Designing a nanobody against a bulb-type lectin domain

The target is a bulb-type lectin domain-containing protein from Streptomycetaceae.

Target sequence: MANADFQPRTLIRRNQAWTSGDGNTLLRLQEDGNFVVYRSGKAAWQAENVYPNGETAAFEMDGDLVVYDSAGRRIWHSDTAGNHGATFSVQDDGNVVIYNSNGRPIWQTNTAG

Starting nanobody, numbered sequentially along the chain: DVQLVESGGGLVNPGGSLRLSCAASGRTSSIIAMGWFRQAPGKEREFVVAIIGTGYKEDAVSLEGRFTISRDNAKNTVYLQINSLRPEDTAVYYCASHTGGVLNFDDLLSLFDYWGQGTLVTVSS

Modelled complex:
């Protein structure tokens, strides 16, 4: 029904997903190690260079969204570190957005449809 | 609170088909996902199929696509279409719903927080 806003720290591992309030937008870390946005069951975005190695994904206290491999190495990030007070939003319209503490978007998947 | 009521169970011949229904009532606007589980005599409850929102579907691979979920958003109702029925499909079939914002596909039984009373499907042998 509404966007889902997540506060740091929130973390998922393989076969878990962050979802929007109506469930139509999923950001899933898959069994195969890929990190994918789905809009109403259709893949709309994937994180570059994560497949097949993603093991965990976390929205960190500094505002960075990060995927780690099995050795704990960062293999992908939104590059939004340095933004304490940021929020991470999975939205009913299909988009996934990080907002800074002033409410301005600083990263997005650009998957609104 | 969410209440779930299943219907459509009964006795069917092997190779036949059956369609189960699950109607949700109560705080239905908070439902993110709905799904079906089953429990055969002497076995643990097992995942069959789920739908997240209106289009994202997850099914148990061992069931080889014989079980199809669909959702009617206007009625907050989900359906389970069961095809090519086999005697081992005999079980009580449960509808379940989830209202949280993080999904765990490895532990689907603990994901769902509201459950129906179940409807019995018997496949003659």
């Amino acid at each position: 029904m509404a966007n889902a806003d997540f506060q740091p720290r929130t973390l998922i591992r393989r076969n878990q997903a962050w979802t929007s309030g109506d469930g139509n937008t999923l950001l899933r870390l898959q069994e195969d190690g890929n990190f994918v946005v789905y809009r109403s069951g259709k893949a709309a975005w994937q994180a570059e260079n994560v497949y097949p190695n993603g093991e965990t994904a976390a929205f960190e206290m500094d505002g960075d969204l990060v995927v780690y491999d099995s050795a704990g190495r960062r293999i992908w990030h939104s590059d939004t570190a340095g933004n304490h007070g940021a929020t991470f939003s999975v939205q009913d319209d299909g988009n996934v957005v990080i907002y800074n503490s002033n409410g301005r978007p600083i990263w997005q998947t650009n998957t609104a449809g | 609170d969410v209440q779930l009521v299943e219907s459509g169970g009964g006795l069917v011949n092997p190779g036949g088909s059956l369609r189960l229904s699950c109607a949700a009532s109560g705080r239905t606007s908070s439902i993110i996902a709905m799904g079906w589980f089953r429990q055969a005599p002497g076995k643990e409850r097992e995942f069959v199929v789920a739908i997240i929102g209106t289009g994202y579907k997850e099914d148990a691979v061992s069931l080889e696509g014989r079980f199809t979920i669909s959702r009617d958003n206007a009625k907050n109702t989900v359906y389970l279409q069961i095809n090519s029925l086999r005697p081992e499909d005999t079980a009580v079939y449960y509808c379940a719903s989830h209202t949280g914002g993080v999904l765990n596909f490895d532990d689907l039984l603990s994901l769902f927080d509201y459950w129906g009373q179940g409807t019995l499907v018997t496949v003659s042998s």

Every structure and binding outcome here comes from prediction rather than measurement.

1. Is binding preserved, improved or reduced after swapping the nanobody's Thr54 to Ser and Gly101 to Lys? Prediction: Improved. In CDR2, Ser54 keeps threonine's hydrogen bonds to target Asn24. In CDR3, Lys101 keeps the backbone hydrogen bond with target Thr19 and adds packing against target Ala4 and Phe6. That added surface is a plausible cause, though neither swap is tested alone. This variant becomes the current lead.

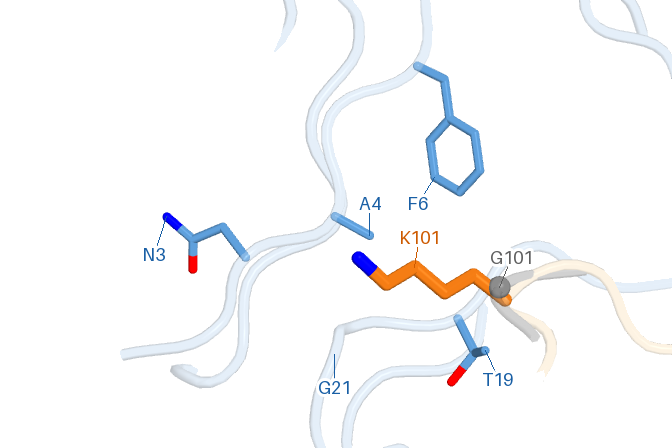
Gly101 to Lys near target Ala4, Phe6 and Thr19, with the old side chain gray, the new one orange and target residues blue. Here and below, any dashes link polar atoms that lie close in one sampled model; only those that persist from model to model count as bonds in the text.

2. Does Glu58 to Tyr disrupt the binder's association with the target? Prediction: Yes, association is weakened. Glu58 in CDR2 forms a salt bridge with target Arg28, whereas the uncharged tyrosine finds no lasting contact. The charge pair appears to matter, and the current lead keeps Glu58.

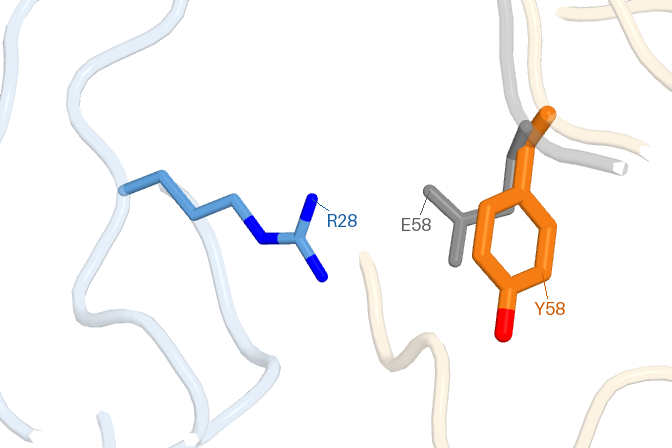
Glu58 to Tyr beside target Arg28.

3. Does Gly53 to Ile improve binding, or is it a liability? Prediction: It's a serious liability. Gly53 in CDR2 grazes the target loop of Asp22, Gly23 and Asn24, and with isoleucine the nanobody cannot be placed reliably. There is probably too little room for a branched side chain. Gly53 stays.

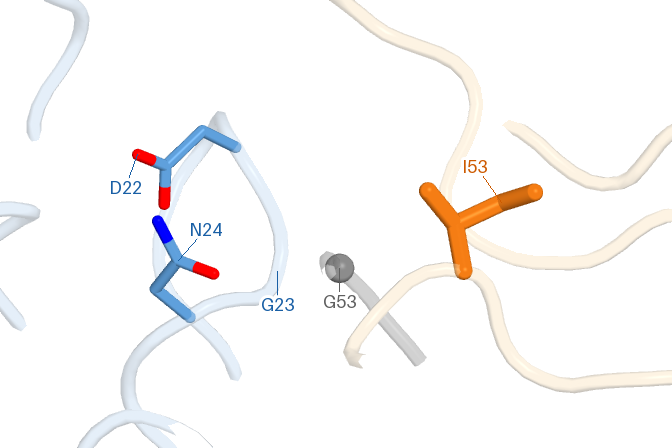
Gly53 to Ile by target Asp22, Gly23 and Asn24.

4. What would you expect Lys101 to Arg to do to the strength of binding, if anything? Prediction: Probably nothing. Arginine retains the contacts with target Ala4, Phe6 and Thr19 and adds a hydrogen bond to the backbone of target Asp5. Either long, positive side chain seems to serve, and the current lead keeps lysine.

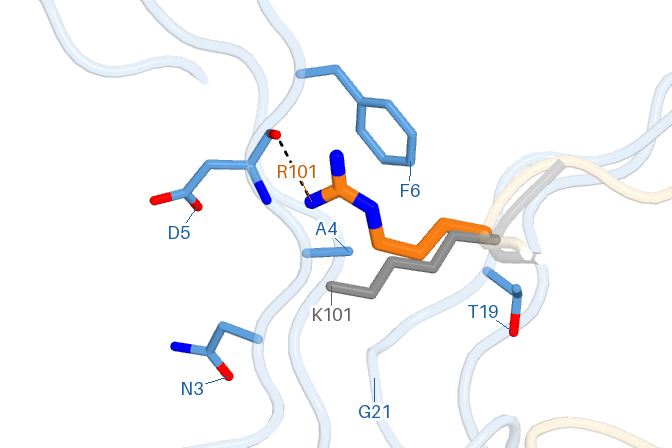
Lys101 to Arg with target Ala4, Asp5, Phe6 and Thr19.

5. Does the nanobody bind better with Val102 to Gln? Prediction: Yes, better. This CDR3 valine only brushes target Phe6, Ile12, Ala17 and Trp18. Glutamine rests against target Ile12 and Trp18 and hydrogen-bonds to target Thr10 and the Leu11 backbone. Its longer reach apparently engages a surface that valine leaves underused. Gln102 joins the current lead.

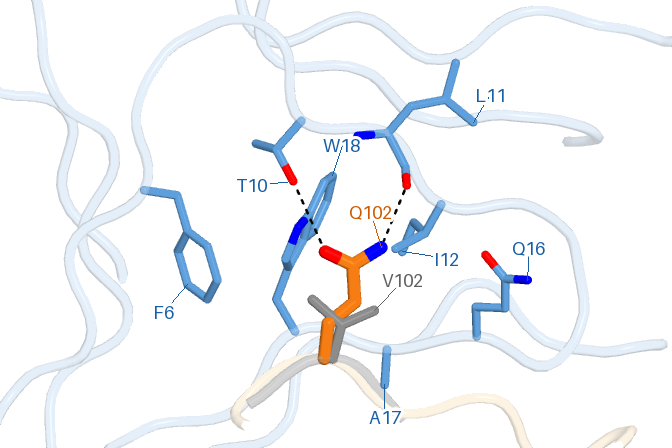
Val102 to Gln among target Thr10, Leu11, Ile12 and Trp18.

6. Gain, loss or no change from Tyr56 to Phe, Lys57 to Arg, Lys101 to Gly and Phe105 to Leu? Prediction: A large loss. No dependable complex emerges. The swaps remove the Tyr56 hydroxyl, a likely hydrogen-bond partner for target Arg28, the Lys101 chain that covers target Ala4 and Phe6, and the Phe105 ring that lies on target Asn15 and Arg28. Binder Lys57 has no stable contact to lose. Blame cannot be apportioned, and the current lead stands.

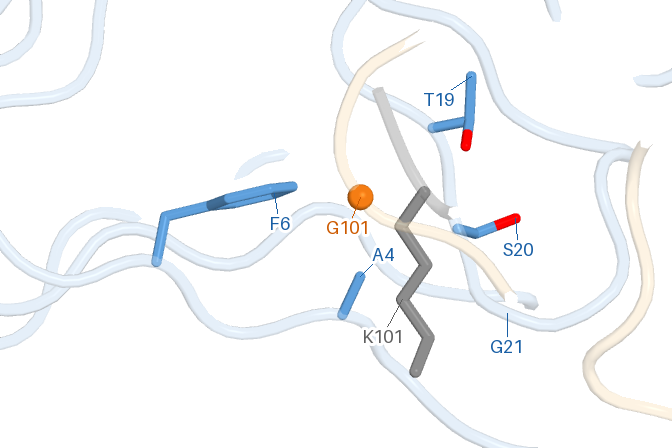
Lys101 to Gly near target Ala4, Phe6 and Thr19.

7. Is binding preserved, improved or reduced following Leu103 to Gln and Asp106 to Met? Prediction: Greatly reduced. In the current lead's CDR3, Leu103 pairs its backbone with target Ala17 and leans on target Thr19, while Asp106 hydrogen-bonds to target Asn15. The variant has no trustworthy placement. Either a more polar residue at 103 or a nonpolar one at 106 could be responsible, and neither is kept.

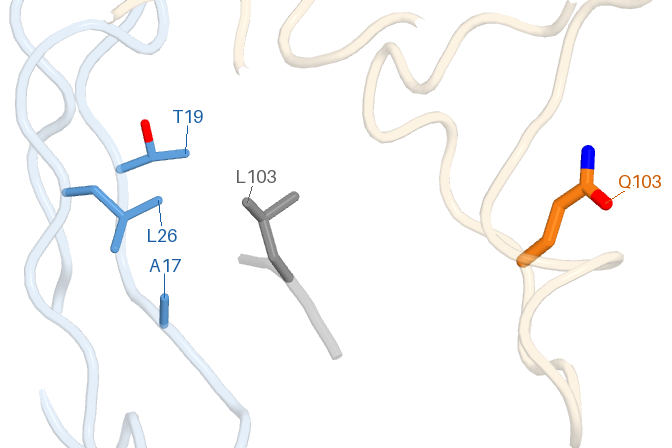
Leu103 to Gln, overlaid on the earlier design's pose, with target Ala17, Thr19 and Leu26.

8. Do Lys101 to Gly and Asp106 to Asn disrupt association? Prediction: Yes, association is weakened. Asn106 removes a negative charge near target Glu31, keeps hold of target Asn15 and bonds to the backbone of target Arg14, all of which looks helpful. However, Gly101 gives up target Ala4 and Phe6, and binder Gln102 stops packing against target Ile12. The lost packing may outweigh any benefit. Both swaps are dropped.

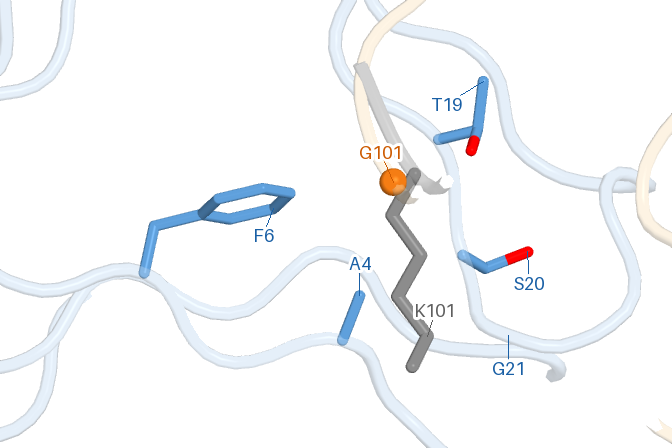
Lys101 to Gly alongside target Ala4, Phe6 and Thr19.

9. Do Gly55 to Ala, Gln102 to Ile, Asn104 to Asp and Leu111 to Glu improve binding, or are they a liability? Prediction: They improve binding. Ala55 settles against target Ser40, which glycine only skims. Ile102 trades glutamine's hydrogen bonds and its contact with target Ile12 for hydrophobic packing on target Phe6, while keeping target Trp18. Asp104 adds a hydrogen bond to its packing partner, target Gln16, and position 111 still makes no regular contact. Binder Leu103 loses its packing on target Thr19 as Lys101 gains a backbone hydrogen bond there. No single swap can be credited, and all four enter the current lead.

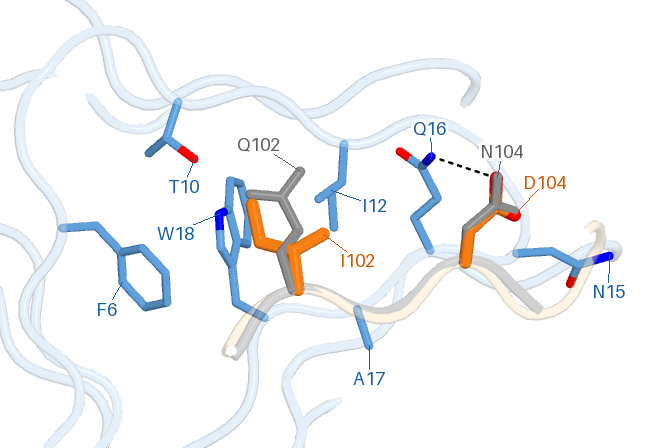
Gln102 to Ile and Asn104 to Asp with target Phe6, Gln16 and Trp18.

10. What would you expect Gly53 to Arg, Ala55 to Ile, Phe105 to Arg and Asp106 to Phe to do to binding? Prediction: Probably weaken it severely. Without a reliable model of the complex, the reasons are conjecture. Arg53 and Ile55 may crowd the target loops around Gly23 and Ser40, Arg105 would bring like charge toward target Arg28, and the Phe106 side chain cannot hydrogen-bond to target Asn15. The current lead is unchanged.

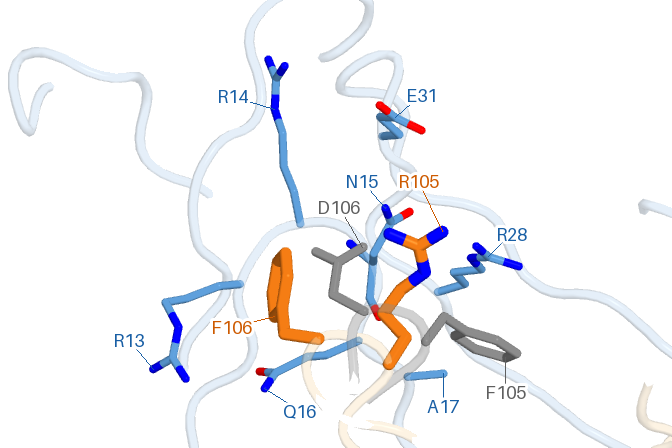
Phe105 to Arg and Asp106 to Phe, overlaid on the earlier design's pose, with target Asn15, Arg28 and Glu31.

11. Does the nanobody bind better with Ile52 to Leu and Ser54 to Gln? Prediction: Yes, better. In CDR2, Leu52 stays against target Leu26 but leaves target Gly23, and Gln54 keeps only the backbone hydrogen bond to target Asn24. The contacts do not explain the gain. Both swaps pass into the current lead.

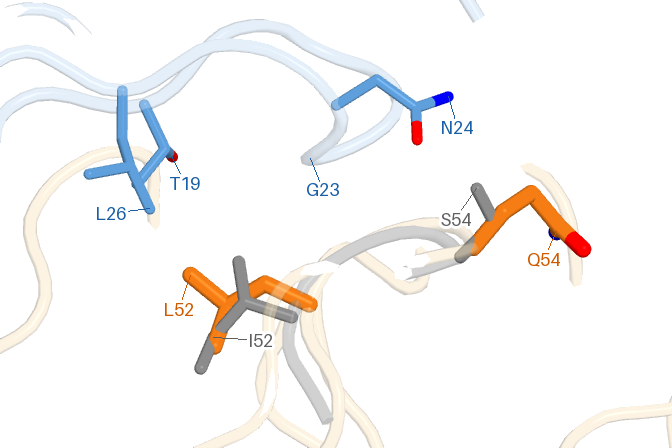
Ile52 to Leu and Ser54 to Gln near target Gly23, Asn24 and Leu26.

12. Gain, loss or no change from Leu52 to Asp? Prediction: A large loss. Leucine makes a hydrophobic contact with target Leu26, and the aspartate variant finds no convincing position on the target. Pressing a charge against that nonpolar side chain is probably costly. Leu52 stays.

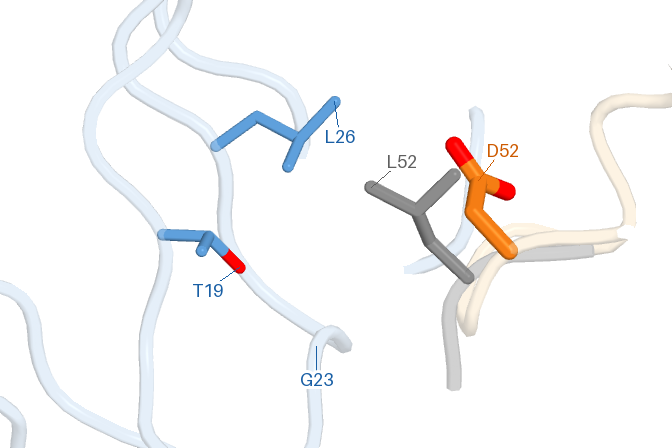
Leu52 to Asp beside target Thr19, Gly23 and Leu26.

13. Is binding preserved, improved or reduced following Ser30 to Asp, Tyr56 to Met, Lys101 to Gln and Leu103 to Phe? Prediction: Greatly reduced. Met56 still covers target Leu26, Tyr38 and Gly41 but lacks the hydrogen bond to target Arg28. Gln101 keeps its packing yet loses the bond that lysine now makes to the target's Asp5 backbone, and binder Ile102 shifts from target Phe6 to Ile12. Phe103 preserves the backbone pairing, while position 30 in CDR1 remains unengaged. The missing hydrogen bonds are possible causes, and the variant is set aside.

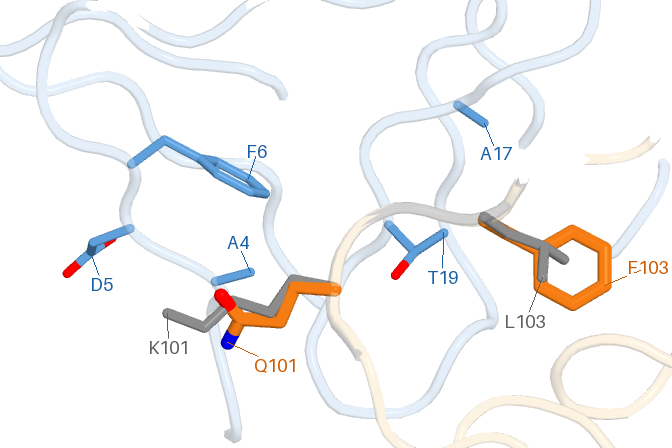
Lys101 to Gln and Leu103 to Phe with target Ala4, Asp5, Phe6 and Ala17.

14. Do Gln54 to Ser, Lys101 to Leu, Ile102 to Val and Asp106 to Asn disrupt association? Prediction: Yes, association is weakened. Ser54 regains a hydrogen bond to target Asn24, and Asn106 exchanges packing on target Asn15 for a bond to the target's Arg14 backbone. Meanwhile, Leu101 loses the bond to target Asp5, and the shorter Val102 scarcely reaches target Phe6 and Trp18. The CDR3 losses may dominate. The current lead stands.

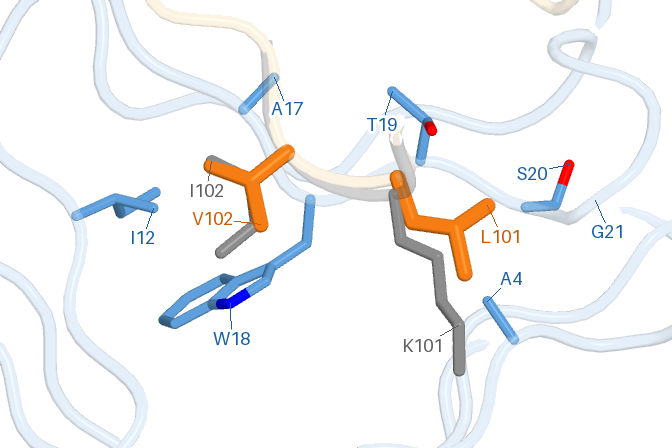
Lys101 to Leu and Ile102 to Val near target Ala4, Ile12, Trp18 and Thr19.

15. Do Lys101 to Gly and Asp107 to Ala improve binding, or are they a liability? Prediction: They're a serious liability. Glycine keeps the backbone bonds to target Thr19 but abandons target Ala4, Asp5 and Phe6, and binder Ile102 moves from target Phe6 to Ile12. This fits the other Gly101 variants, although position 107, which holds no lasting contact either way, could matter indirectly. Neither swap is kept.

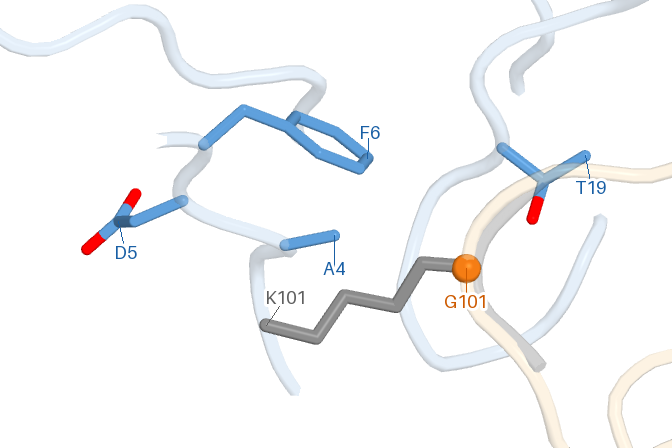
Lys101 to Gly with target Ala4, Asp5, Phe6 and Thr19.

16. What would you expect Leu52 to Met to do to binding, if anything? Prediction: Probably weaken it. Methionine only grazes target Gly23 and Leu26, whereas leucine sits against Leu26. Hydrophobicity alone seems insufficient here, and the current lead keeps leucine.

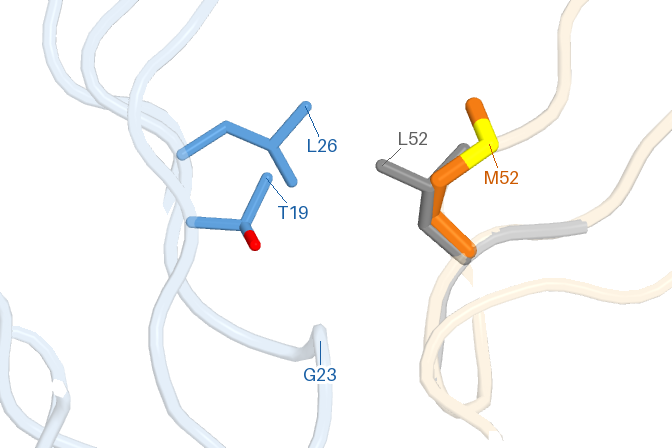
Leu52 to Met by target Thr19, Gly23 and Leu26.

17. Does the nanobody bind better with Leu52 to Phe? Prediction: No, worse. Despite its size, the ring makes only glancing contact with target Gly23 and Leu26, and binder Asp104 loses its hydrogen bond to target Gln16. A branched aliphatic shape appears to fit against target Leu26 more closely, and Leu52 remains.

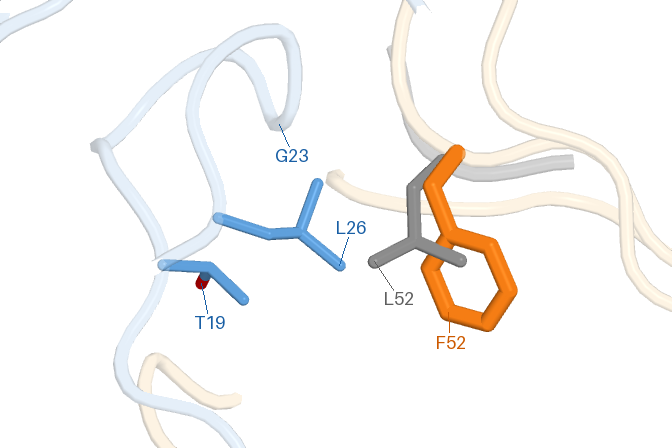
Leu52 to Phe near target Thr19, Gly23 and Leu26.

18. Gain, loss or no change from Ile32 to Asp? Prediction: A large loss. Ile32 in CDR1 lightly touches the target from Thr19 to Gly23. Aspartate gains a hydrogen bond to target Thr19 and presses against target Asp22. Repulsion between the acids, or the cost of partly burying a charge, may outweigh those new contacts. Ile32 stays.

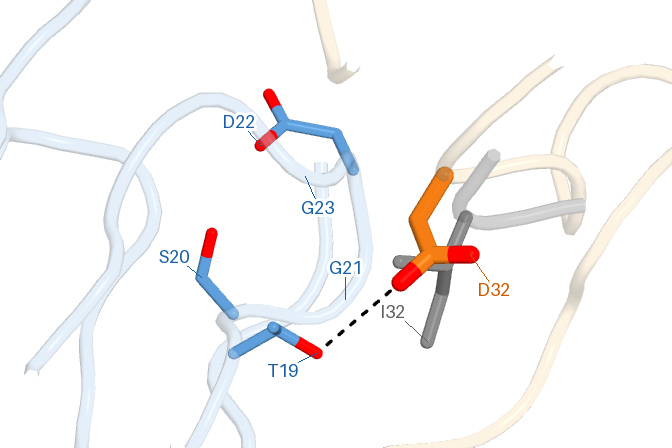
Ile32 to Asp along the target stretch from Thr19 to Gly23.

19. Is binding preserved, improved or reduced following Tyr56 to Asn? Prediction: Greatly reduced. This CDR2 tyrosine spans target Leu26, Tyr38 and Gly41 and hydrogen-bonds to target Arg28, while asparagine holds none of them. Binder Leu52, Glu58 and Ile102 also lose target Leu26, Arg28 and Phe6 respectively, with Ile102 moving to target Ile12. The tyrosine seems to anchor the surrounding interface, and the current lead retains it.

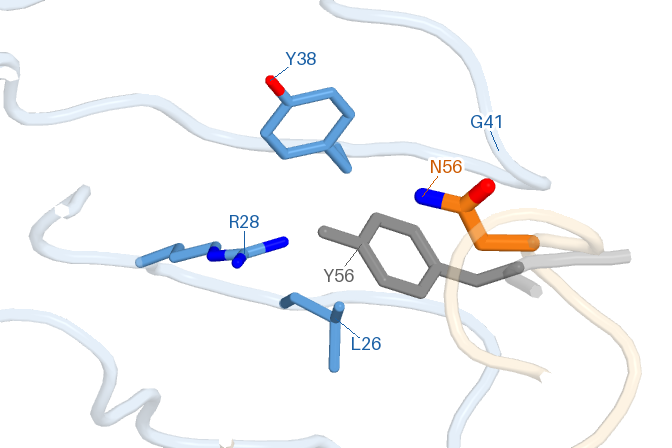
Tyr56 to Asn among target Leu26, Arg28, Tyr38 and Gly41.

The best design overall is variant 11, which has a confidently modelled interface and is predicted to bind far better than the starting nanobody. It carries Ile52 to Leu, Thr54 to Gln, Gly55 to Ala, Gly101 to Lys, Val102 to Ile, Asn104 to Asp and Leu111 to Glu.

Final sequence: DVQLVESGGGLVNPGGSLRLSCAASGRTSSIIAMGWFRQAPGKEREFVVAILGQAYKEDAVSLEGRFTISRDNAKNTVYLQINSLRPEDTAVYYCASHTGKILDFDDLLSEFDYWGQGTLVTVSS

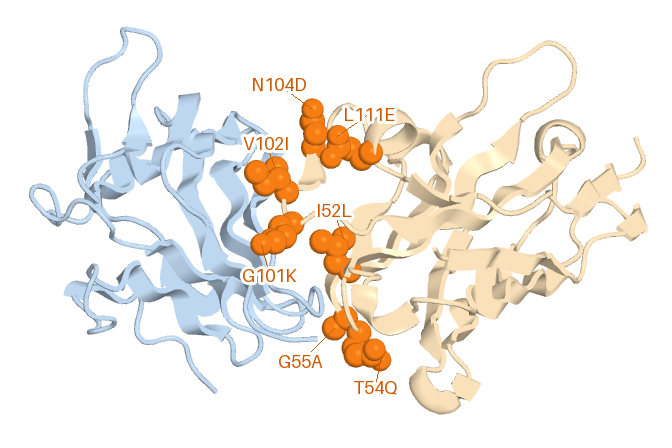
The whole final complex, with the target pale blue, the binder pale orange and side chains that differ from the start as orange spheres.

In the binder's CDR2, the predictions favor a branched aliphatic residue at 52 against target Leu26, glycine at 53, tyrosine at 56 for both packing and hydrogen bonding, and glutamate at 58 opposite target Arg28. Gln54 and Ala55 meet target Asn24 and Ser40, though their support comes only from combined swaps.

In CDR3, they favor backbone pairing of positions 101, 103 and 105 with the target strand at Thr19, Ala17 and Asn15. Position 101 suits a long, positive side chain over target Ala4 and Phe6, and 102 suits isoleucine or glutamine, which reach target Trp18 better than valine. On less direct evidence, they favor Asp104, which forms a salt bridge with target Arg13 in the final model, Phe105 against target Asn15 and Arg28, and Asp106 bonded to target Asn15.

The predictions argue against aspartate at binder positions 32 and 52, methionine or phenylalanine at 52, bulk at 53, a small polar residue at 56, loss of the charge at 58 and a return to glycine at 101.